# Editing a helical minibinder against an archaeal luciferase domain-containing protein

Target, a luciferase domain-containing protein from Archaea (possibly one domain of it): MSLLDMIAGEMLLVPGVEMKDHGDEEIELHVGGKSFAHIHSPDRIELRLPRDLKEVMISQGTVSRSPEVHDREGWVILKLGPRPDLRHIMRILQQSYRFASATV

Starting binder, 64 residues: NRRAIKRRMRQLKREFRAALRESHRTVAALHRGGIDSPEVKESFRARFQAIYDEYFALERELNA

Structure prediction before any mutation:
């Protein structure tokens, strides 16, 4: 059982969430036809966040800024350590989900 | 028996993937009906947890 399996087990219980499995430990999460998270296990998670939350988390060093085009769209990079905290990951994914859902 | 342990672990992975698809279909159907049921979600979480627990217990046994 992988980190991706556990994330899928939680996120697919959330209303309207769809998953696209790319293979190679890579999944993409959508709501209302909009991608809001891209998980590259075990390396990183890319997430869309509202601008003010994005800037706060970047300033705290908890996420990294994405390249310019993706940054304008609200994307950040959550790098995964050797012992990823699933509760923390799910909390951030929930924020991303709420943002994407609000814009559909 | 290591072969039997590995076979059961593969079966548990298949059961998890089937349960995951079932949970997604169920939640999607409820969502289309305007229903968000914590009870249904907790039922699926309990099923997932049971599969996780057995899988990781077998993994520990395999590596003992």
């Amino acid at each position: 059982m992988s980190l991706l399996d556990m994330i899928a087990g939680e996120m697919l219980l959330v209303p309207g969430v769809e998953m696209k499995d790319h293979g190679d430990e890579e999944i993409e999460l959508h709501v209302g036809g909009k991608s809001f998270a891209h998980i590259h296990s075990p390396d990183r998670i890319e997430l869309r966040l509202p601008r003010d939350l994005k800037e706060v988390m970047i300033s705290q060093g908890t996420v990294s800024r994405s390249p310019e085009v993706h940054d304008r769209e609200g994307w950040v990079i959550l790098k995964l350590g050797p012992r990823p905290d699933l509760r923390h990951i799910m909390r951030i994914l929930q924020q991303s989900y709420r943002f994407a859902s609000a814009t559909v | 028996n290591r072969r039997a342990i590995k076979r059961r672990m593969r079966q548990l992975k298949r059961e998890f993937r089937a349960a995951l698809r079932e949970s997604h279909r169920t939640v999607a159907a409820l969502h289309r009906g305007g229903i968000d049921s914590p009870e249904v979600k907790e039922s699926f979480r309990a099923r997932f947890q049971a599969i996780y627990d057995e899988y990781f217990a077998l993994e520990r046994e395999l590596n003992a």

The site centred on the target's N-terminal helix, where M6, A8, G9, L12 and L13 formed a largely nonpolar surface bordered by the acidic D5 and E10. Target M1 lay at one end, and at the other a loop containing P15 led into strands that included E18, M19, D21 and I27. The binder approached with two helices, the first using residues from F16 to H31 and the second from K41 to F56.

All structures were computer models of the complex, and every binding outcome was predicted from them rather than measured. Each candidate was made from the best design so far and compared with it.

## The edges of the site

Candidate 1, Y55L in the binder's second helix, was less likely to bind, by the model, than the starting design. The tyrosine had rested against target M1 and hydrogen-bonded to its backbone. The variant could not be placed reliably, but leucine is shorter and has no hydroxyl, so it may have preserved neither interaction.

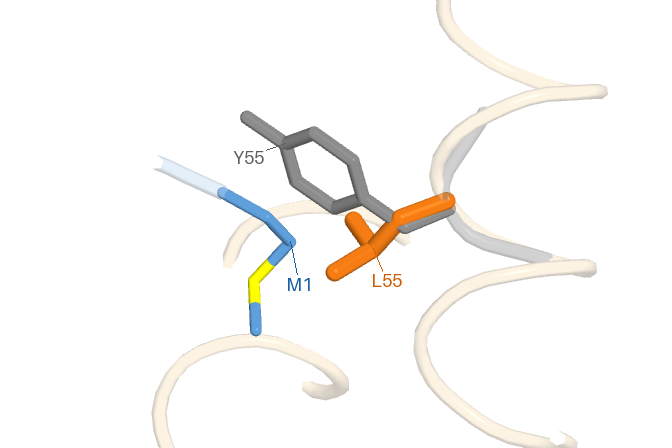
Y55L beside target M1, with the variant overlaid on the earlier pose, the old side chain gray, the new one orange and the target blue. Each close-up shows one of several predicted models, with close polar atoms joined by dashes; the text goes by what most predictions agree on, which may be fewer bonds.

Candidate 2 combined H31F, D36N and P38A, and the model judged it less likely to bind. Binder H31, in the first helix, had packed against target P15, which the loop residue D36 only grazed. P38, in the second helix, had made no consistent contact. No dependable pose emerged, and the loss could not be assigned to any one edit.

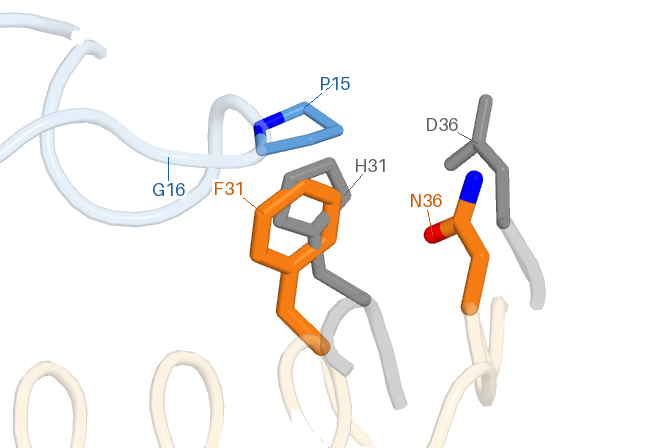
H31F and D36N near target P15 and G16.

With V27Y in the first helix, candidate 3 had a lower predicted chance of binding. The small, branched valine had sat against target L13. A tyrosine ring may have fitted that space poorly, although the new pose was too uncertain to show it.

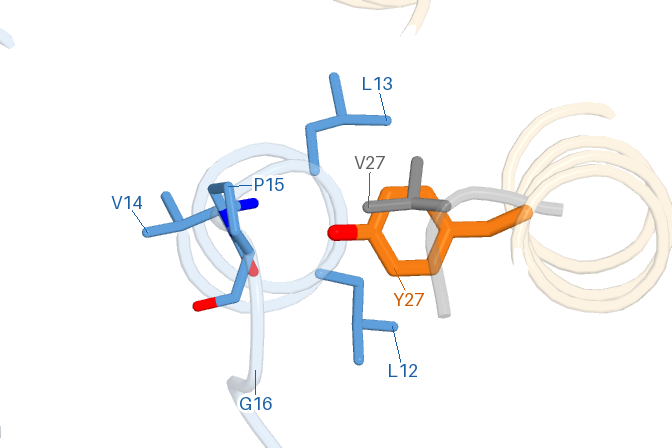
V27Y with the target stretch from L12 to G16.

Candidate 4 carried H31R alone and came out of the model less likely to bind. Histidine had offered a compact, flat face to the ring of target P15, which a flexible, charged arginine might not reproduce. Where the arginine went remained unresolved.

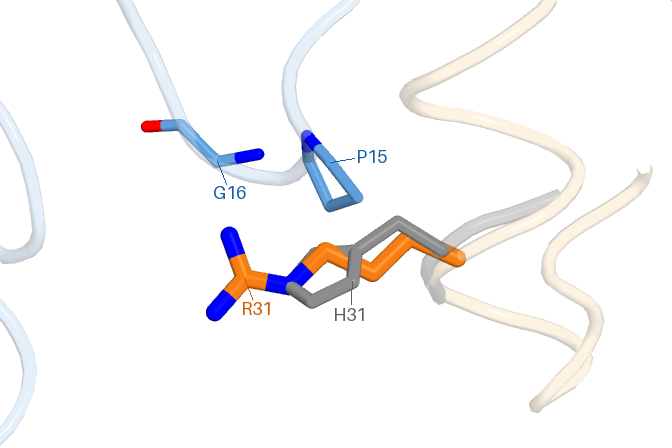
H31R overlaid on the earlier pose, next to target P15 and G16.

Predicted binding became less likely in candidate 5, which made K41I, R45F and Y52F in the second helix. K41 had hydrogen-bonded to the backbone of target L13, R45 had formed a salt bridge with target E10 while leaning on L13, and Y52 had covered target M1 and M6. Each edit removed a polar group. Added hydrophobicity perhaps failed to repay the lost polar interactions, but there was no reliable pose to confirm this.

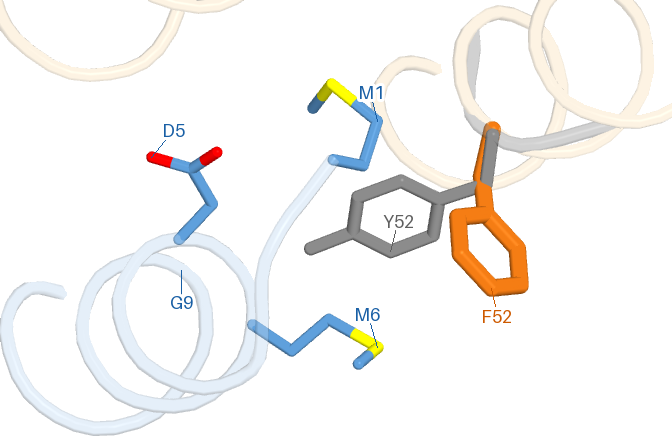
Y52F superimposed on the earlier pose, with target M1, D5, M6 and G9.

Candidate 6, with K13N, F16L and Y52V, was also less likely to bind in the model. Binder K13 had only brushed target M1, whereas F16 had packed against target M1 and D5, and Y52 against M1 and M6. Shrinking an aromatic residue on each helix plausibly left this end of the site poorly covered, though the variant's own contacts were uncertain. The starting sequence remained the best design so far.

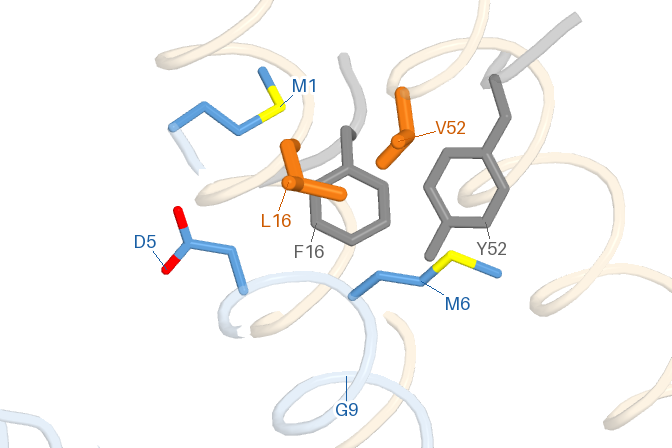
Y52V and F16L around target M1, D5, M6 and G9.

## Along the target helix

F44R, in the second helix, made candidate 7 less likely to bind, according to the model. The phenylalanine had lain against target L13. No convincing arrangement was found for the arginine variant, possibly because a leucine side chain offers nothing to compensate a charge that loses contact with water.

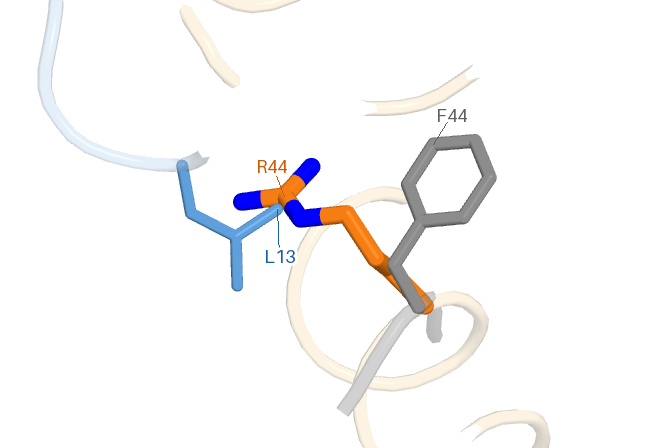
F44R laid over the earlier pose, beside target L13.

Candidate 8 introduced V27R, and its computed likelihood of binding fell. A long, charged side chain replaced the valine that had met target L13, and the binder's placement became doubtful. Either charge or size could have mattered, but the earlier loss with uncharged tyrosine suggested that shape played a part.

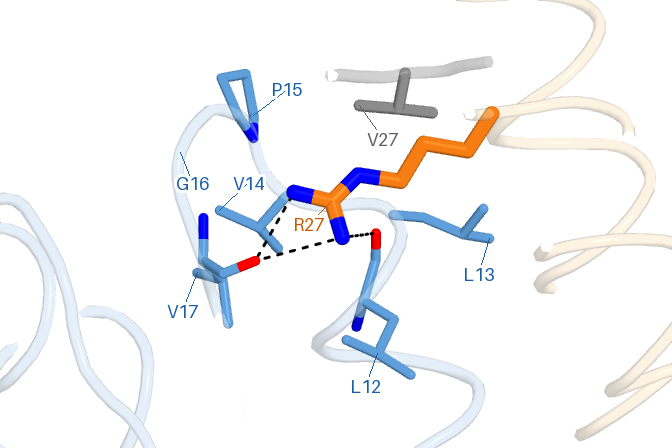
V27R alongside the target segment from L12 to V17.

The model rated candidate 9, L20Y in the first helix, less likely to bind. Leucine had nestled against target A8 and L12, both nonpolar. Tyrosine's rigid ring and polar tip may have been hard to accommodate there, though its contacts could not be established.

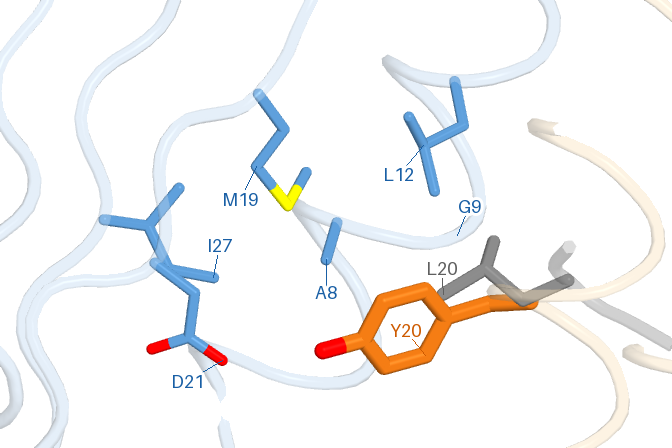
L20Y among target A8, G9, L12, M19, D21 and I27.

For candidate 10, V27W, binding was again predicted to be less likely. Tryptophan is largely hydrophobic but far bigger than the valine that had touched target L13. The variant had no well-defined pose, and the result was consistent with limited room at this position.

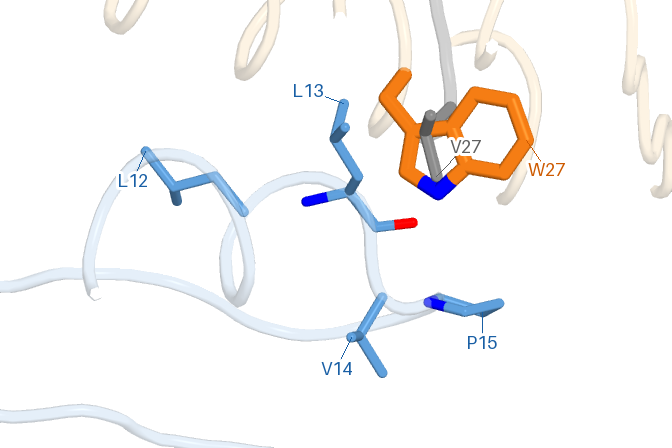
V27W with target L12, L13, V14 and P15.

Candidate 11 carried F44D and was less likely to bind, by the model. The ring against target L13 gave way to a short carboxylate, and the complex could not be modelled with confidence. Both signs of charge had now lost at binder position 44, suggesting a preference for a nonpolar side chain.

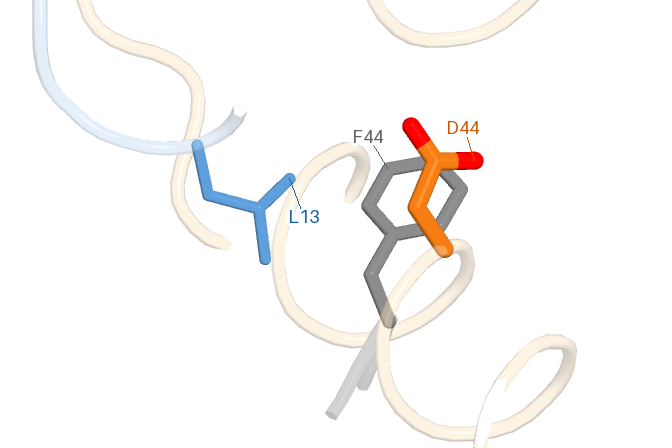
F44D next to target L13.

V27E, Y52R and Y55R together lowered the predicted chance of binding in candidate 12. All three put charges where the binder had met nonpolar side chains: V27 at target L13, Y52 at target M1 and M6, and Y55 at M1. The cost of burying charge was a plausible cause, but the pose was unreliable and the edits' effects could not be separated.

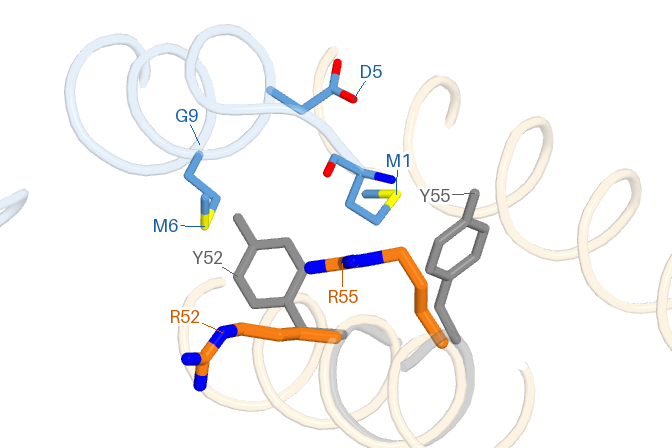
Y52R and Y55R overlaid on the earlier pose, with target M1, D5, M6 and G9.

Candidate 13 made the conservative edit V27L, which the model also found less likely to bind. Leucine kept the hydrocarbon character suited to target L13, but added a carbon and moved the branch point outward. Its placement was unclear. Every replacement tried here was larger than valine, so a compact shape seemed important. None of the edits up to this point was kept.

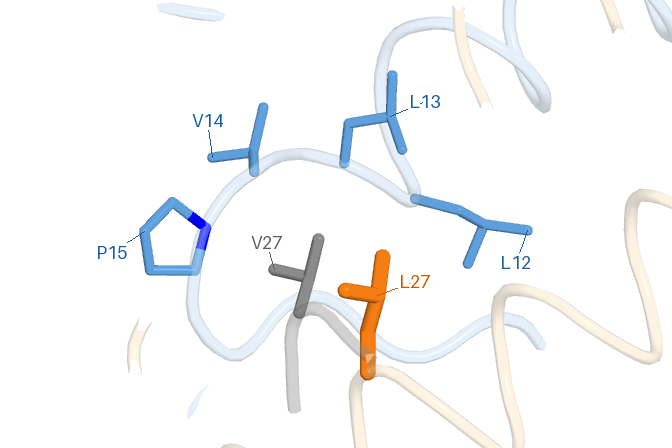
V27L near target L12, L13, V14 and P15.

## Between the target's helix and strands

Candidate 14, R17Y in the first helix, was far more likely to bind, by the model. Arginine had formed a salt bridge with target D5. Tyrosine hydrogen-bonded to D5 instead and packed against target D5, E25 and I27, spanning the gap from helix to strand.

The binder also shifted. Its K13 gained a salt bridge with target E25, F16 reached target M6, and R21 met target M19. In exchange, binder L20 left target A8, F48 left target L13, and Y55 lost its hydrogen bond to M1. The gain may therefore have come from the new seating as much as from the tyrosine itself. This became the best design so far.

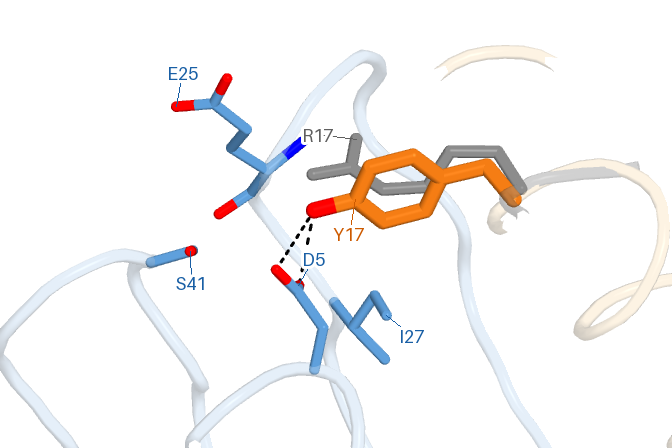
R17Y with target D5, E25, I27 and S41, the old binder superimposed on the new pose.

Adding F48M in the second helix made candidate 15 more likely to bind in the model. Phenylalanine had packed against target M6 and G9, which methionine touched only lightly. Elsewhere, binder L20 gained target G9 and M19, and Y52 hydrogen-bonded to the backbone of target L3. Binder Y17 lost target I27, while H24 and K41 lost their hydrogen bonds to target E18 and L13, respectively.

The lighter local contact did not explain the improvement, though a flexible side chain may have let its neighbours settle better. F48M was carried forward with R17Y.

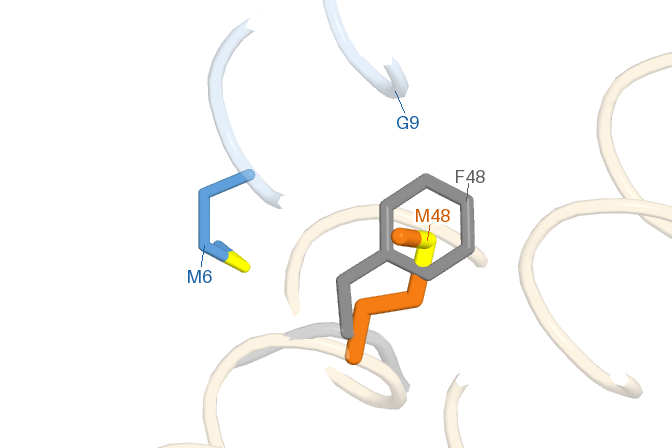
F48M opposite target M6 and G9.

Candidate 16, S23I in the first helix, was predicted to be about as likely to bind as the best design so far. Serine had skimmed target L13, whereas isoleucine made a nonpolar contact with target L12. Binder K13, Y17 and H24 gained packing against target M1, I27 and M19, respectively. However, K13 stopped packing against target E25, L20 left target G9, and H24 lost a hydrogen bond to the backbone of target V17. These changes may have cancelled out, and the candidate was not adopted.

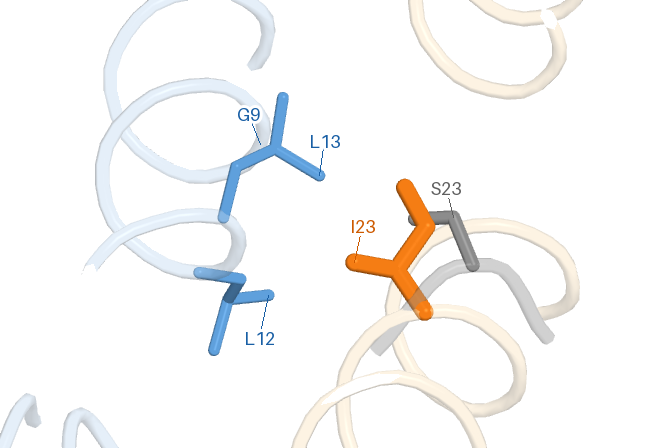
S23I with target G9, L12 and L13.

K13R left the modelled likelihood of binding essentially unchanged in candidate 17. The lysine, in the first helix, had packed against target E25 and formed a salt bridge with it. Arginine paired with both target D24 and E25 and moved its packing to D24. Either positive residue seemed adequate for this acidic patch, perhaps because water weakens exposed charge pairs. Candidate 15 stayed the best design so far.

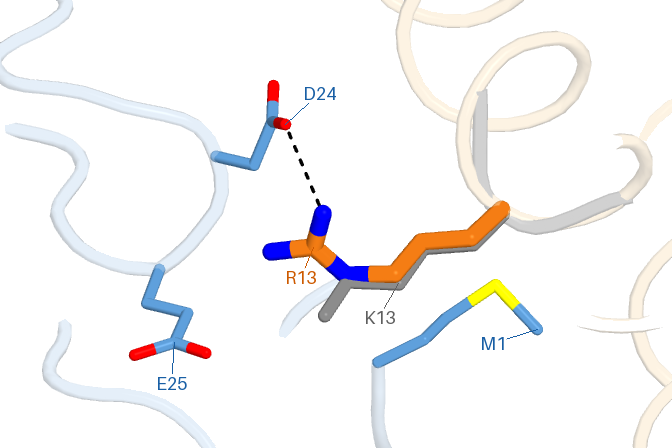
K13R near target M1, D24 and E25.

Candidate 18 combined Y17R, S23I and F44W, and the model found it more likely to bind than candidate 15. The restored arginine did not resume its original pairing with target D5. It formed a salt bridge with target D21, hydrogen-bonded to the backbone of E26 and lay against I27, using both its charged tip and its hydrocarbon stem. Binder I23 again met target L12, and W44 grazed target L13, where F44 had by then lost steady contact.

Binder L20 moved from target G9 back to A8, and K13 lost its packing against target E25. Binder H24 exchanged its hydrogen bond to the backbone of target V17 for bonds to E18 and the backbone of M19. All three edits were kept, but none could take the credit, since S23I alone had been neutral and the other two were not tested separately in this background.

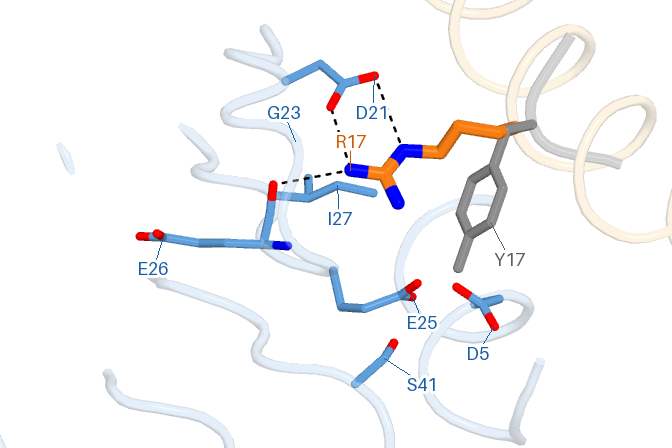
Y17R among target residues including D5, D21, E26 and I27.

## The interface as a whole

Candidate 18 was the best design overall, with a confidently modelled interface, and was predicted to be far more likely to bind than the start. Because position 17 had returned to arginine, the net edits were S23I, F44W and F48M.

Final binder: NRRAIKRRMRQLKREFRAALREIHRTVAALHRGGIDSPEVKESWRARMQAIYDEYFALERELNA

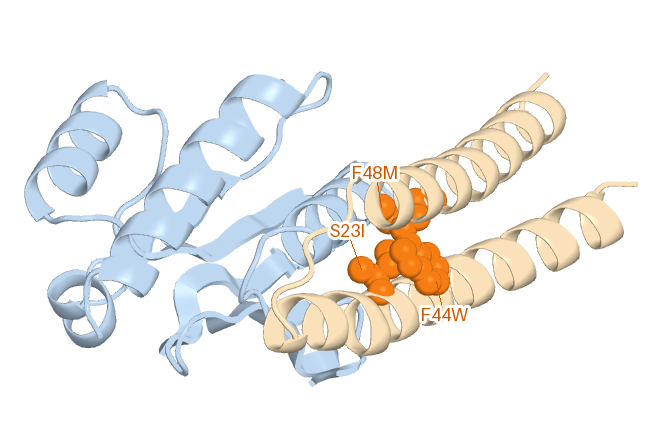
The whole final complex, with the target pale blue, the binder pale orange and the side chains that differ from the start as orange spheres.

The predictions favored a closely fitted, mostly nonpolar face along the target helix. Binder aromatics F16, Y52 and Y55 covered the end formed by target M1, L3 and M6, and flexible M48 packed against target M6 and G9. Aliphatic L20 and I23 met target L12, compact V27 met target L13, and the ring of H31 lay against target P15.

Around that face, the favored design matched the target's acidic residues: binder K13 with E25, R17 and R21 with D21, H24 and R32 with E18, and R45 with E10. Lysine and arginine served about equally at position 13. At position 17, tyrosine and arginine each appeared in an improved design, suggesting that reaching the target's strands mattered more than a fixed residue type.

The predictions argued against larger residues at binder position 27, tyrosine at 20, arginine at 31, charge at 44 and leucine at 55. They also disfavored the combined edits that shrank the aromatics or stripped polar groups from the second helix. Those losses all arose in the starting design, and preferences could differ once the pose shifts. Overall, the model favored snug packing on the target helix, with polar partners extending to the neighbouring acidic strands.